Scientist: The target is the flagellar protein FliT from Clostridium cavendishii DSM 21758: MDNLLEELLIEYRNISLKLIEDLNQDKYEFLEQGLERKDAIQQEIDGLNFSKDKFIELSKNLELETINNKLYEITMIKRNEAKDELTKINKTRQMRNNYNTANKTISFFNAEI

The starting design is a 63-residue minibinder: SVRESGRRGGRRYRRLKKELEESGEPSEEVLEALAVAAILLLVYAAVSIVRFFIRFFRRFLSQ

The predicted pose of the binder on its target:
Amino acid sequence: MDNLLEELLIEYRNISLKLIEDLNQDKYEFLEQGLERKDAIQQEIDGLNFSKDKFIELSKNLELETINNKLYEITMIKRNEAKDELTKINKTRQMRNNYNTANKTISFFNAEI
Amino acid sequence: SVRESGRRGGRRYRRLKKELEESGEPSEEVLEALAVAAILLLVYAAVSIVRFFIRFFRRFLSQ
């Protein structure tokens, strides 16, 4: 089981590294698939028997916490950039459409909680 | 749900990106739709990453 645990954690890390690289390049096509595979890996790990000390050792050696923090950080940066772009699009449209009642603005995200 | 919205966002993003690559010139509506799809997907990603961390942290607490 320790060999399987290590293999799963290595794949988990490698997916995270790929997602970080993709996000830095503004590539989102594989983001959903990568996240779903990471979730499946975590479910497989949850079904394994292993010592807590072994899990901690592997996680440290693979730098999983550092990589997770980097992935979250870049994810939030890119989410904020996309939100800013949407805001600019809505402002430009409002300036052009001041006399029109038709509203093509995506108000779902502007009104979101 | 965030997961369902994120999965729809992911499918829509891939479709719109392919359409954009085939047409070449982005319209304002295509850019808006891409931004919306990206936001849905990135929110799902953020929630998922937090969940991954919480599950990791629970193992340290369950002594």

Where does it sit?

Colleague: Its second helix lies along the target's helices, from Lys52 and Phe55 past Leu35 and Tyr72 to Leu86 and Arg93. Its first helix meets the target's Tyr28, Glu29 and Glu32. All structures and binding outcomes here are computed, not measured.

Scientist: What does the first step, R11Y, E32V and R59K, do?

Colleague: It is predicted to bind worse. Binder Val32 rests against the target's Leu86 and Ile89 but cannot keep glutamate's salt bridge to Arg93. Binder Lys59, though still positive, loses the bridge to target Asp46, while position 11 remains marginal. The lost charge pairs may contribute.

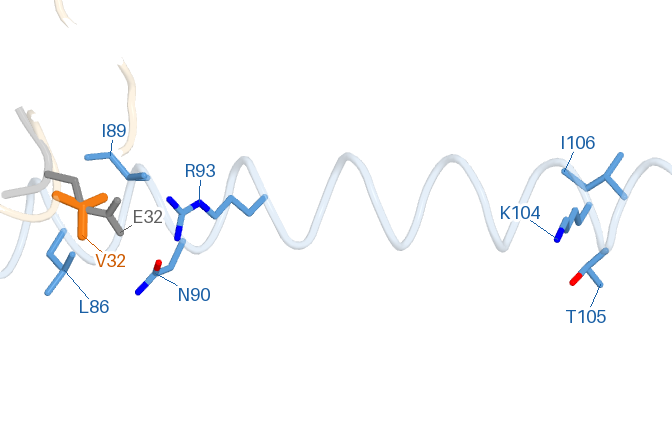
E32V near the target's Leu86, Ile89 and Arg93, with the old side chain gray, the new one orange and target residues blue. Each close-up shows one of several predicted models, with close polar atoms joined by dashes; only those that persist from model to model count as bonds in the text.

Scientist: And Y13R, A45N and R59Y?

Colleague: The modelled interface deteriorates, and the pose shifts. Binder Arg13 gives up tyrosine's packing against target Tyr28 and Glu29. Binder Asn45 hydrogen-bonds to target Thr75 but leaves Leu31, and binder Tyr59 trades its salt bridge for packing around target Phe55. The new contacts apparently fail to compensate.

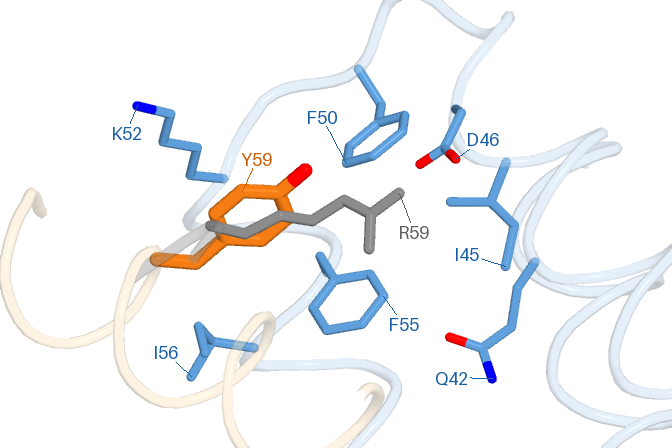
R59Y with the target's Asp46, Phe50, Lys52, Phe55 and Ile56.

Scientist: How about R14I, A38L and L42I?

Colleague: Predicted binding is about level, so the starting design stays. The larger binder Leu38 reaches target Tyr28 and Ala82, and binder Ile42 keeps leucine's partners. Binder Ile14 loses a salt bridge to target Glu32, so gains and losses may cancel.

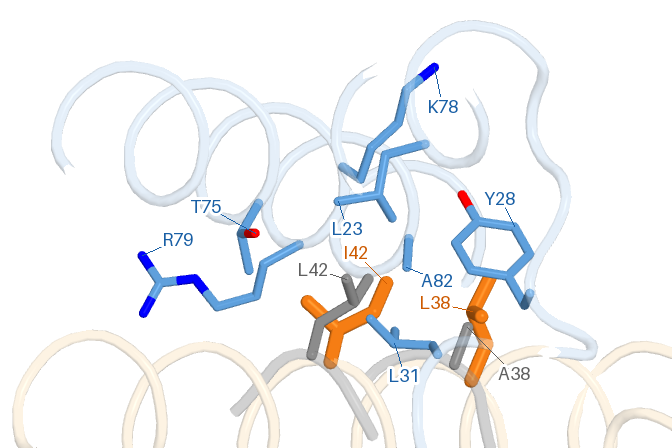
L42I and A38L among the target's Tyr28, Thr75, Arg79 and Ala82.

Scientist: What comes of Y13L, A35I and L40Y?

Colleague: That design is predicted to bind far worse. Binder Leu13 loses the target's Tyr28 and Glu29. Binder Ile35 meets target Ala82 and Glu85 instead of Leu86, perhaps because a branched side chain fits poorly where alanine sat. Binder position 40 makes no lasting contact either way.

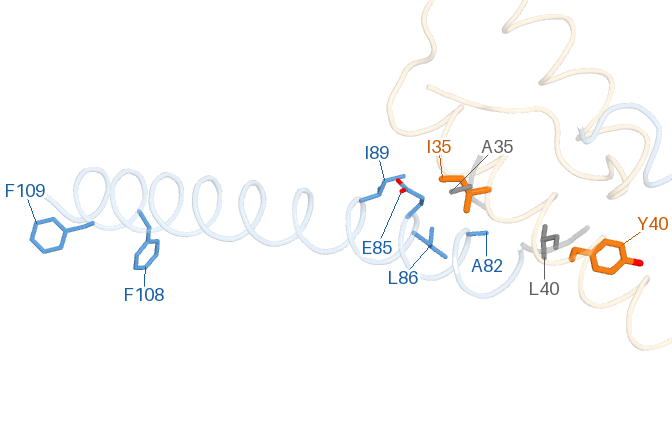
A35I and L40Y with the target's Ala82, Glu85 and Leu86.

Scientist: Next, I49R, F52L and F53Y?

Colleague: The modelled interface deteriorates sharply, and the binder takes a different pose. Its Arg49 abandons the target's Leu71, Tyr72 and Thr75 for salt bridges with Glu32 and Asp39. Binder Leu52 loses contact, while Tyr53 takes over several of its partners. Putting a charge on a largely nonpolar patch plausibly disrupts the fit.

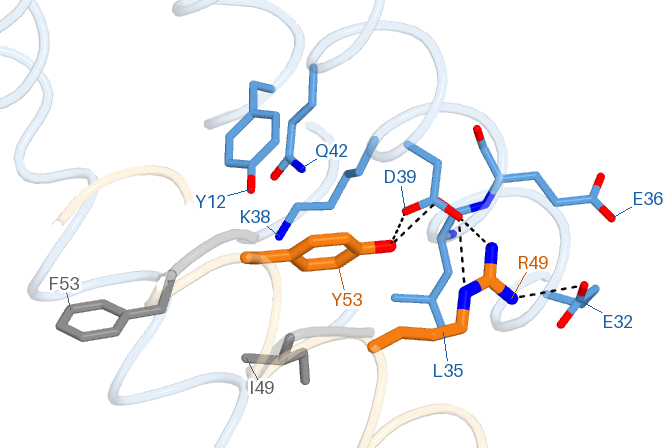
I49R and F53Y with the target's Glu32, Leu35, Asp39 and Gln42.

Scientist: And R3N, R7Y and K17V, in the first helix?

Colleague: Predicted binding is worse. Binder Arg7 pairs with the target's Glu32 and Glu36, whereas tyrosine only grazes the surface. Binder positions 3 and 17 lose faint contacts. All three replacements remove positive charge facing acidic residues, a likely cost.

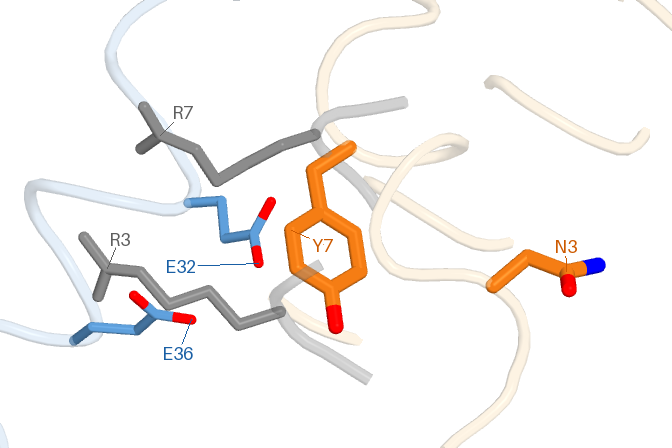
R7Y and R3N with the target's Glu32 and Glu36, the old binder laid onto the new pose.

Scientist: What about A38I, V43T and R59P?

Colleague: This design is predicted to bind better and becomes the running best. Binder Ile38 packs against target Tyr28 and Ala82, which alanine hardly reaches. Binder Thr43, about valine's size, adds a hydrogen bond to target Arg79. Binder Pro59 forfeits the bridge to target Asp46, so that pair seems dispensable. No single replacement can take the credit.

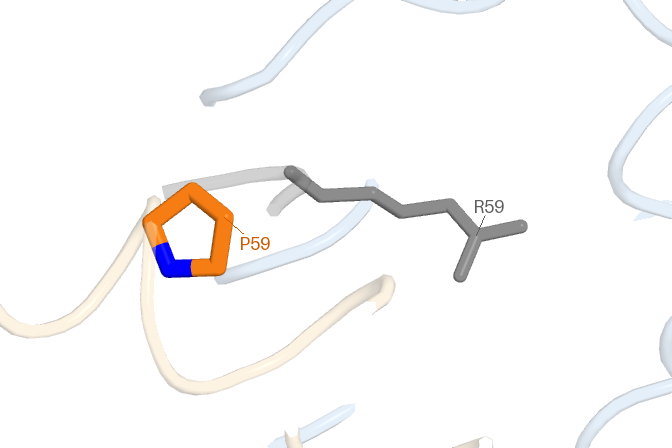
R59P, the old binder laid onto the new pose, with no target residue close enough to draw.

Scientist: On that background, Y44E, V50I and F52L?

Colleague: The modelled interface deteriorates. Binder Tyr44 lies against target Leu35 and hydrogen-bonds to Asp39; glutamate does neither, and may be repelled by that acid. Binder Leu52 keeps target Gln42 but loses Tyr12, while binder Ile50 meets target Tyr72 just as valine does.

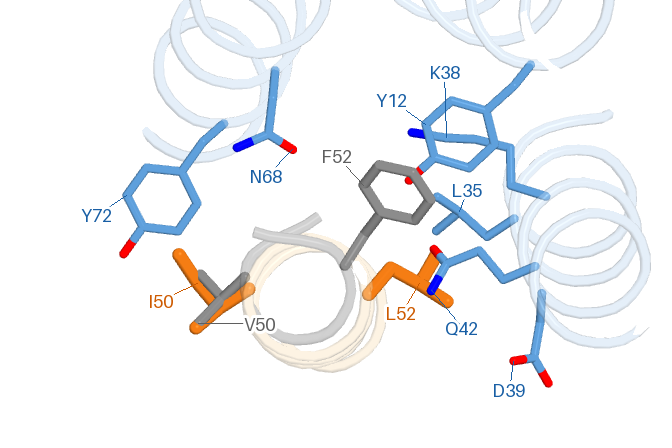
F52L and V50I with the target's Tyr12, Asp39, Gln42 and Tyr72.

Scientist: And Y44E with E28M and F56L?

Colleague: It is predicted to bind worse than the running best. Binder Glu44 again finds no partner. Binder Met28 packs near target Ile89 but cannot form glutamate's bridges to Arg93 and Arg96. Binder Leu56 keeps phenylalanine's partners and adds target Tyr12, so the other two replacements look more suspect.

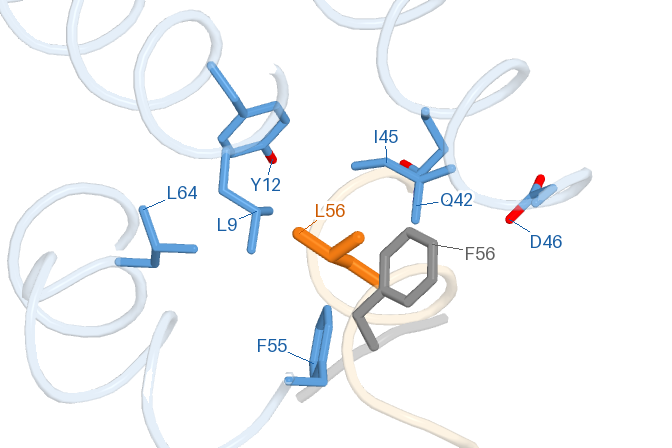
F56L with the target's Tyr12, Gln42, Ile45 and Phe55.

Scientist: What happens with I38V, R55K and F56P?

Colleague: Predicted binding worsens. Binder Val38 keeps its partners, but Lys55 loses arginine's bridge to target Asp46, perhaps for lack of reach. Binder Pro56 gives up most of the packing against target Gln42, Ile45 and Phe55, and proline can also distort a helix.

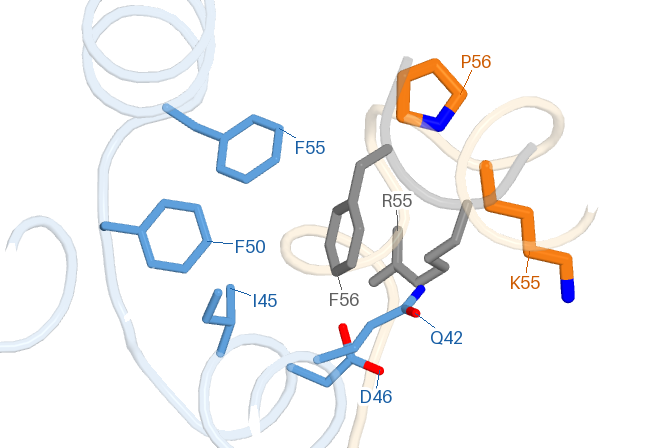
F56P and R55K with the target's Gln42, Ile45, Asp46 and Phe55.

Scientist: Then Y13F, A35T and R51Y?

Colleague: The modelled interface deteriorates. Binder Phe13 preserves tyrosine's packing, and Thr35 adds target Ala82 and Glu85 to its Leu86 contact. The clearest loss is binder Arg51's salt bridge to target Asp39, which neutral tyrosine cannot make.

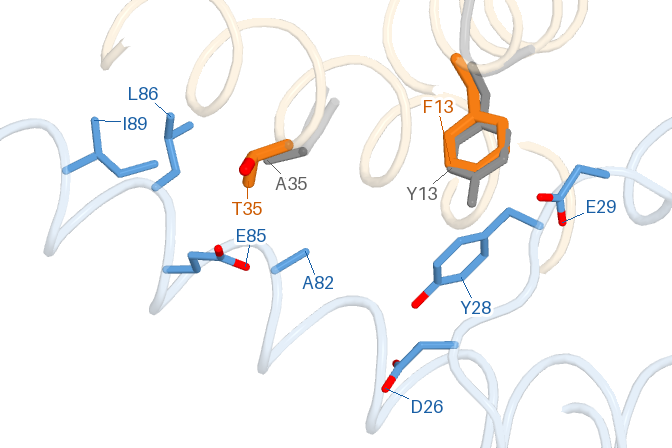
A35T and Y13F with the target's Tyr28, Glu29, Glu85 and Leu86.

Scientist: How do Y13A, E28D and F60Y fare?

Colleague: Together they are predicted to bind worse. Binder Ala13 no longer reaches target Tyr28 or Glu29. The shorter binder Asp28 keeps the bridge to target Arg96, but has only a backbone hydrogen bond with Arg93 and loses Ile89. Binder Tyr60 loses target Phe55.

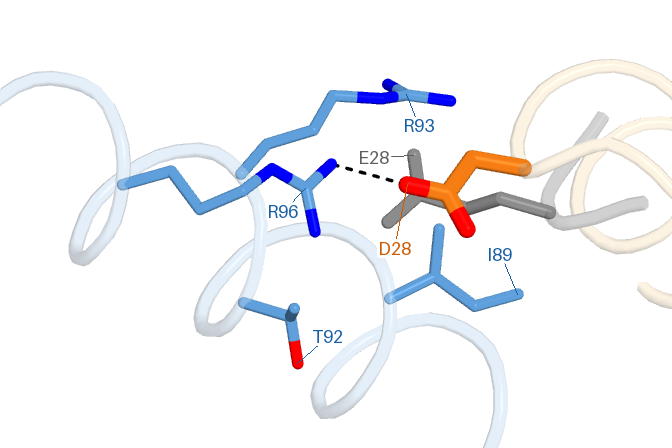
E28D with the target's Ile89, Arg93 and Arg96.

Scientist: And E32K, F52H and F60I?

Colleague: Here the modelled interface deteriorates. Binder Lys32 hydrogen-bonds to target Asn90, but the reversed charge ends the bridge to Arg93. The more polar binder His52 leaves target Tyr12 for Lys38 and Asp39, and binder Ile60 keeps only target Ile56, losing Lys52 and Phe55.

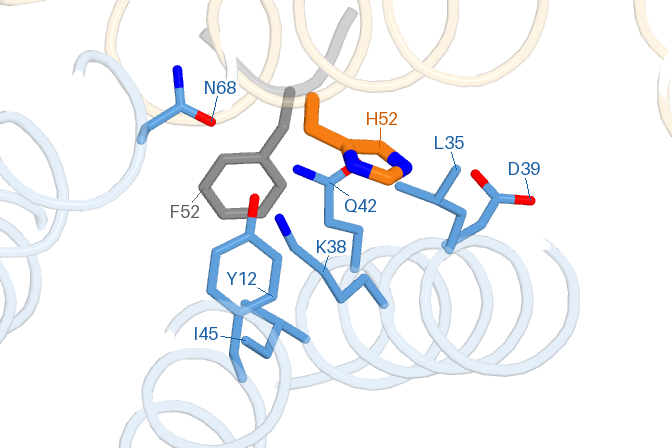
F52H with the target's Tyr12, Lys38, Asp39 and Gln42.

Scientist: What about Y44H, R55P and F57Y?

Colleague: The design is predicted to bind worse. Binder His44 hydrogen-bonds to target Glu32, giving up Leu35 and Asp39. Binder Pro55 loses the bridge to target Asp46 and may strain the helix. Binder Tyr57 keeps target Glu65 but loses Phe55, Ser59 and Leu64.

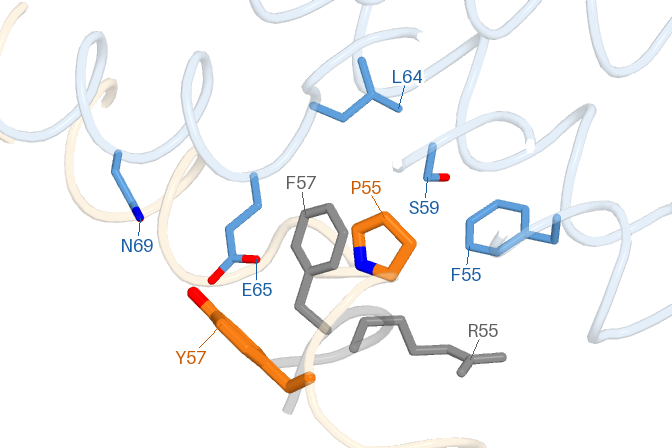
F57Y and R55P with the target's Phe55, Leu64 and Glu65, the old binder laid onto the new pose.

Scientist: And G10A, I49A and F57L?

Colleague: The modelled interface improves, making this the running best. Binder Ala10 packs against target Glu32, and alanine generally steadies a helix more than glycine. Binder Ala49 keeps target Tyr72 and gains a backbone hydrogen bond with Asn68, while binder Leu57 meets target Glu65 and Asn68. Smaller side chains may let the helix settle, as binder Phe52 now reaches target Leu64 and Asn68, though the effects cannot be separated.

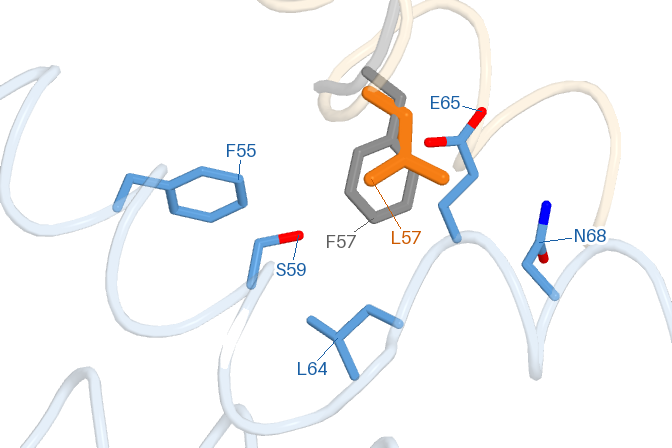
F57L with the target's Phe55, Leu64, Glu65 and Asn68.

Scientist: From there, L31R, A35L and Q63N?

Colleague: Predicted binding is worse, although binder Arg31 gains a salt bridge to target Glu85. Binder Leu35 spreads onto target Ala82 and Glu85, while binder Ile39 loses target Leu86, which suggests crowding. The shorter binder Asn63 loses glutamine's hydrogen bond to target Lys52.

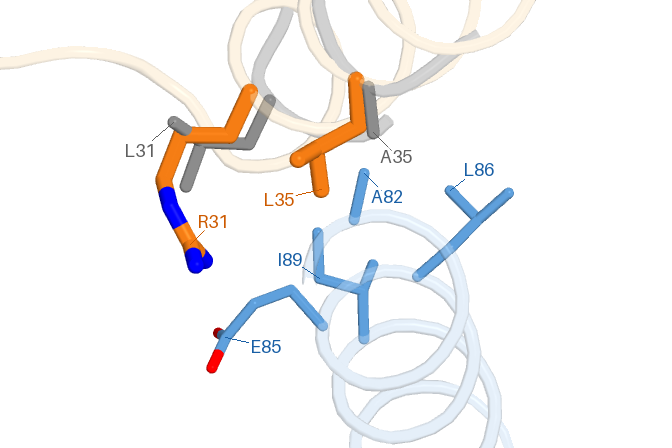
A35L and L31R with the target's Ala82, Glu85, Leu86 and Ile89.

Scientist: What do I39L, F53Y and Q63E do?

Colleague: The modelled interface is essentially unchanged, and the running best stands. Binder Leu39 swaps target Leu86 for Arg79 while keeping Ala82 and Lys83, and binder Tyr53 stays peripheral. Binder Glu63 loses target Lys52 despite its opposite charge, suggesting that contact matters little.

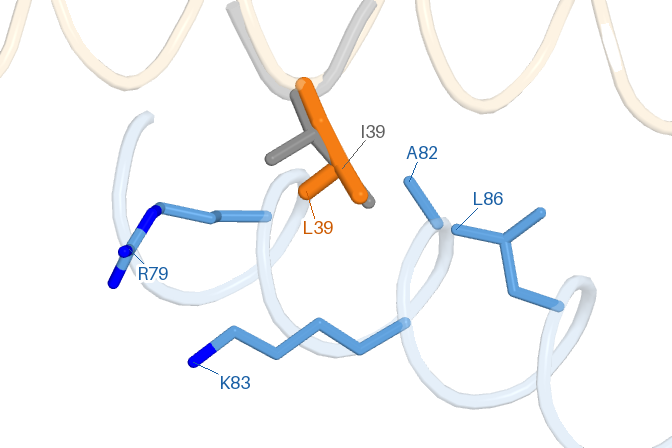
I39L with the target's Arg79, Ala82, Lys83 and Leu86.

Scientist: And L31R, Y44W and F60R?

Colleague: It is predicted to bind about as well, so it is not carried forward. Binder Trp44 preserves the packing against target Leu35 and the hydrogen bond to Asp39. Binder Arg31 pairs with target Glu85 but sits near the positive Lys88. Binder Arg60 trades packing on target Lys52 and Phe55 for a bridge to Glu65.

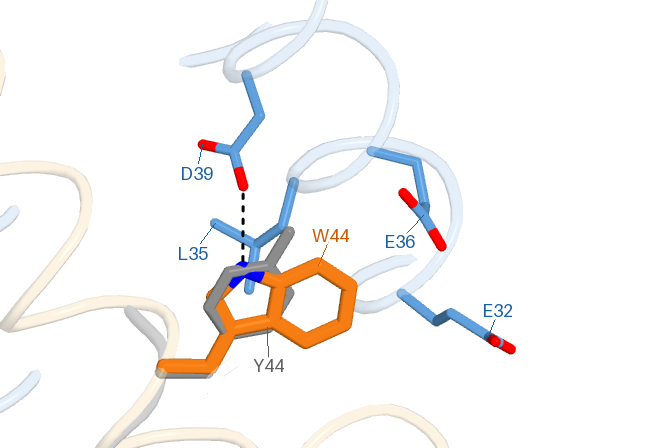
Y44W with the target's Glu32, Leu35, Glu36 and Asp39.

Scientist: Which design is best overall?

Colleague: The one carrying G10A, A38I, V43T, I49A, F57L and R59P. It is predicted to bind far better than the start, with a confidently modelled interface.

Its sequence is: SVRESGRRGARRYRRLKKELEESGEPSEEVLEALAVAIILLLTYAAVSAVRFFIRFLRPFLSQ

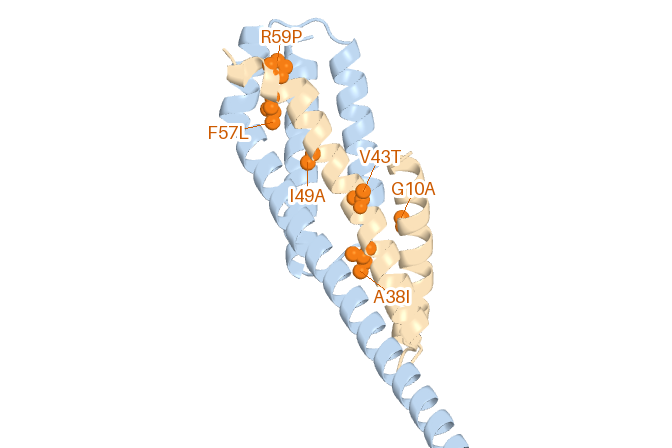
The whole final complex, target pale blue and binder pale orange, with side chains that differ from the start as orange spheres.

Scientist: So what does this target want from a binder?

Colleague: The predictions favor a long, mostly nonpolar helix face with matched charges around it, though grouped replacements make each preference an inference. The binder's Ile38, Ile39 and Leu42 cover the target from Tyr28 to Leu86, and its Phe52 and Phe56 pack around target Tyr12, Gln42 and Phe55. Binder position 44 suits a large ring that can hydrogen-bond to target Asp39, and position 13 an aromatic against target Tyr28. The best design also has alanine at 10, 35 and 49, threonine at 43 and leucine at 57.

For charge, the predictions favor binder glutamates at 28 and 32 facing target Arg93 and Arg96, and binder arginines at 7, 51 and 55 facing target Glu36, Asp39 and Asp46. They argue against removing those pairs, and against bulk at binder position 35, an acid at 44, arginine at 49, or proline at 55 or 56.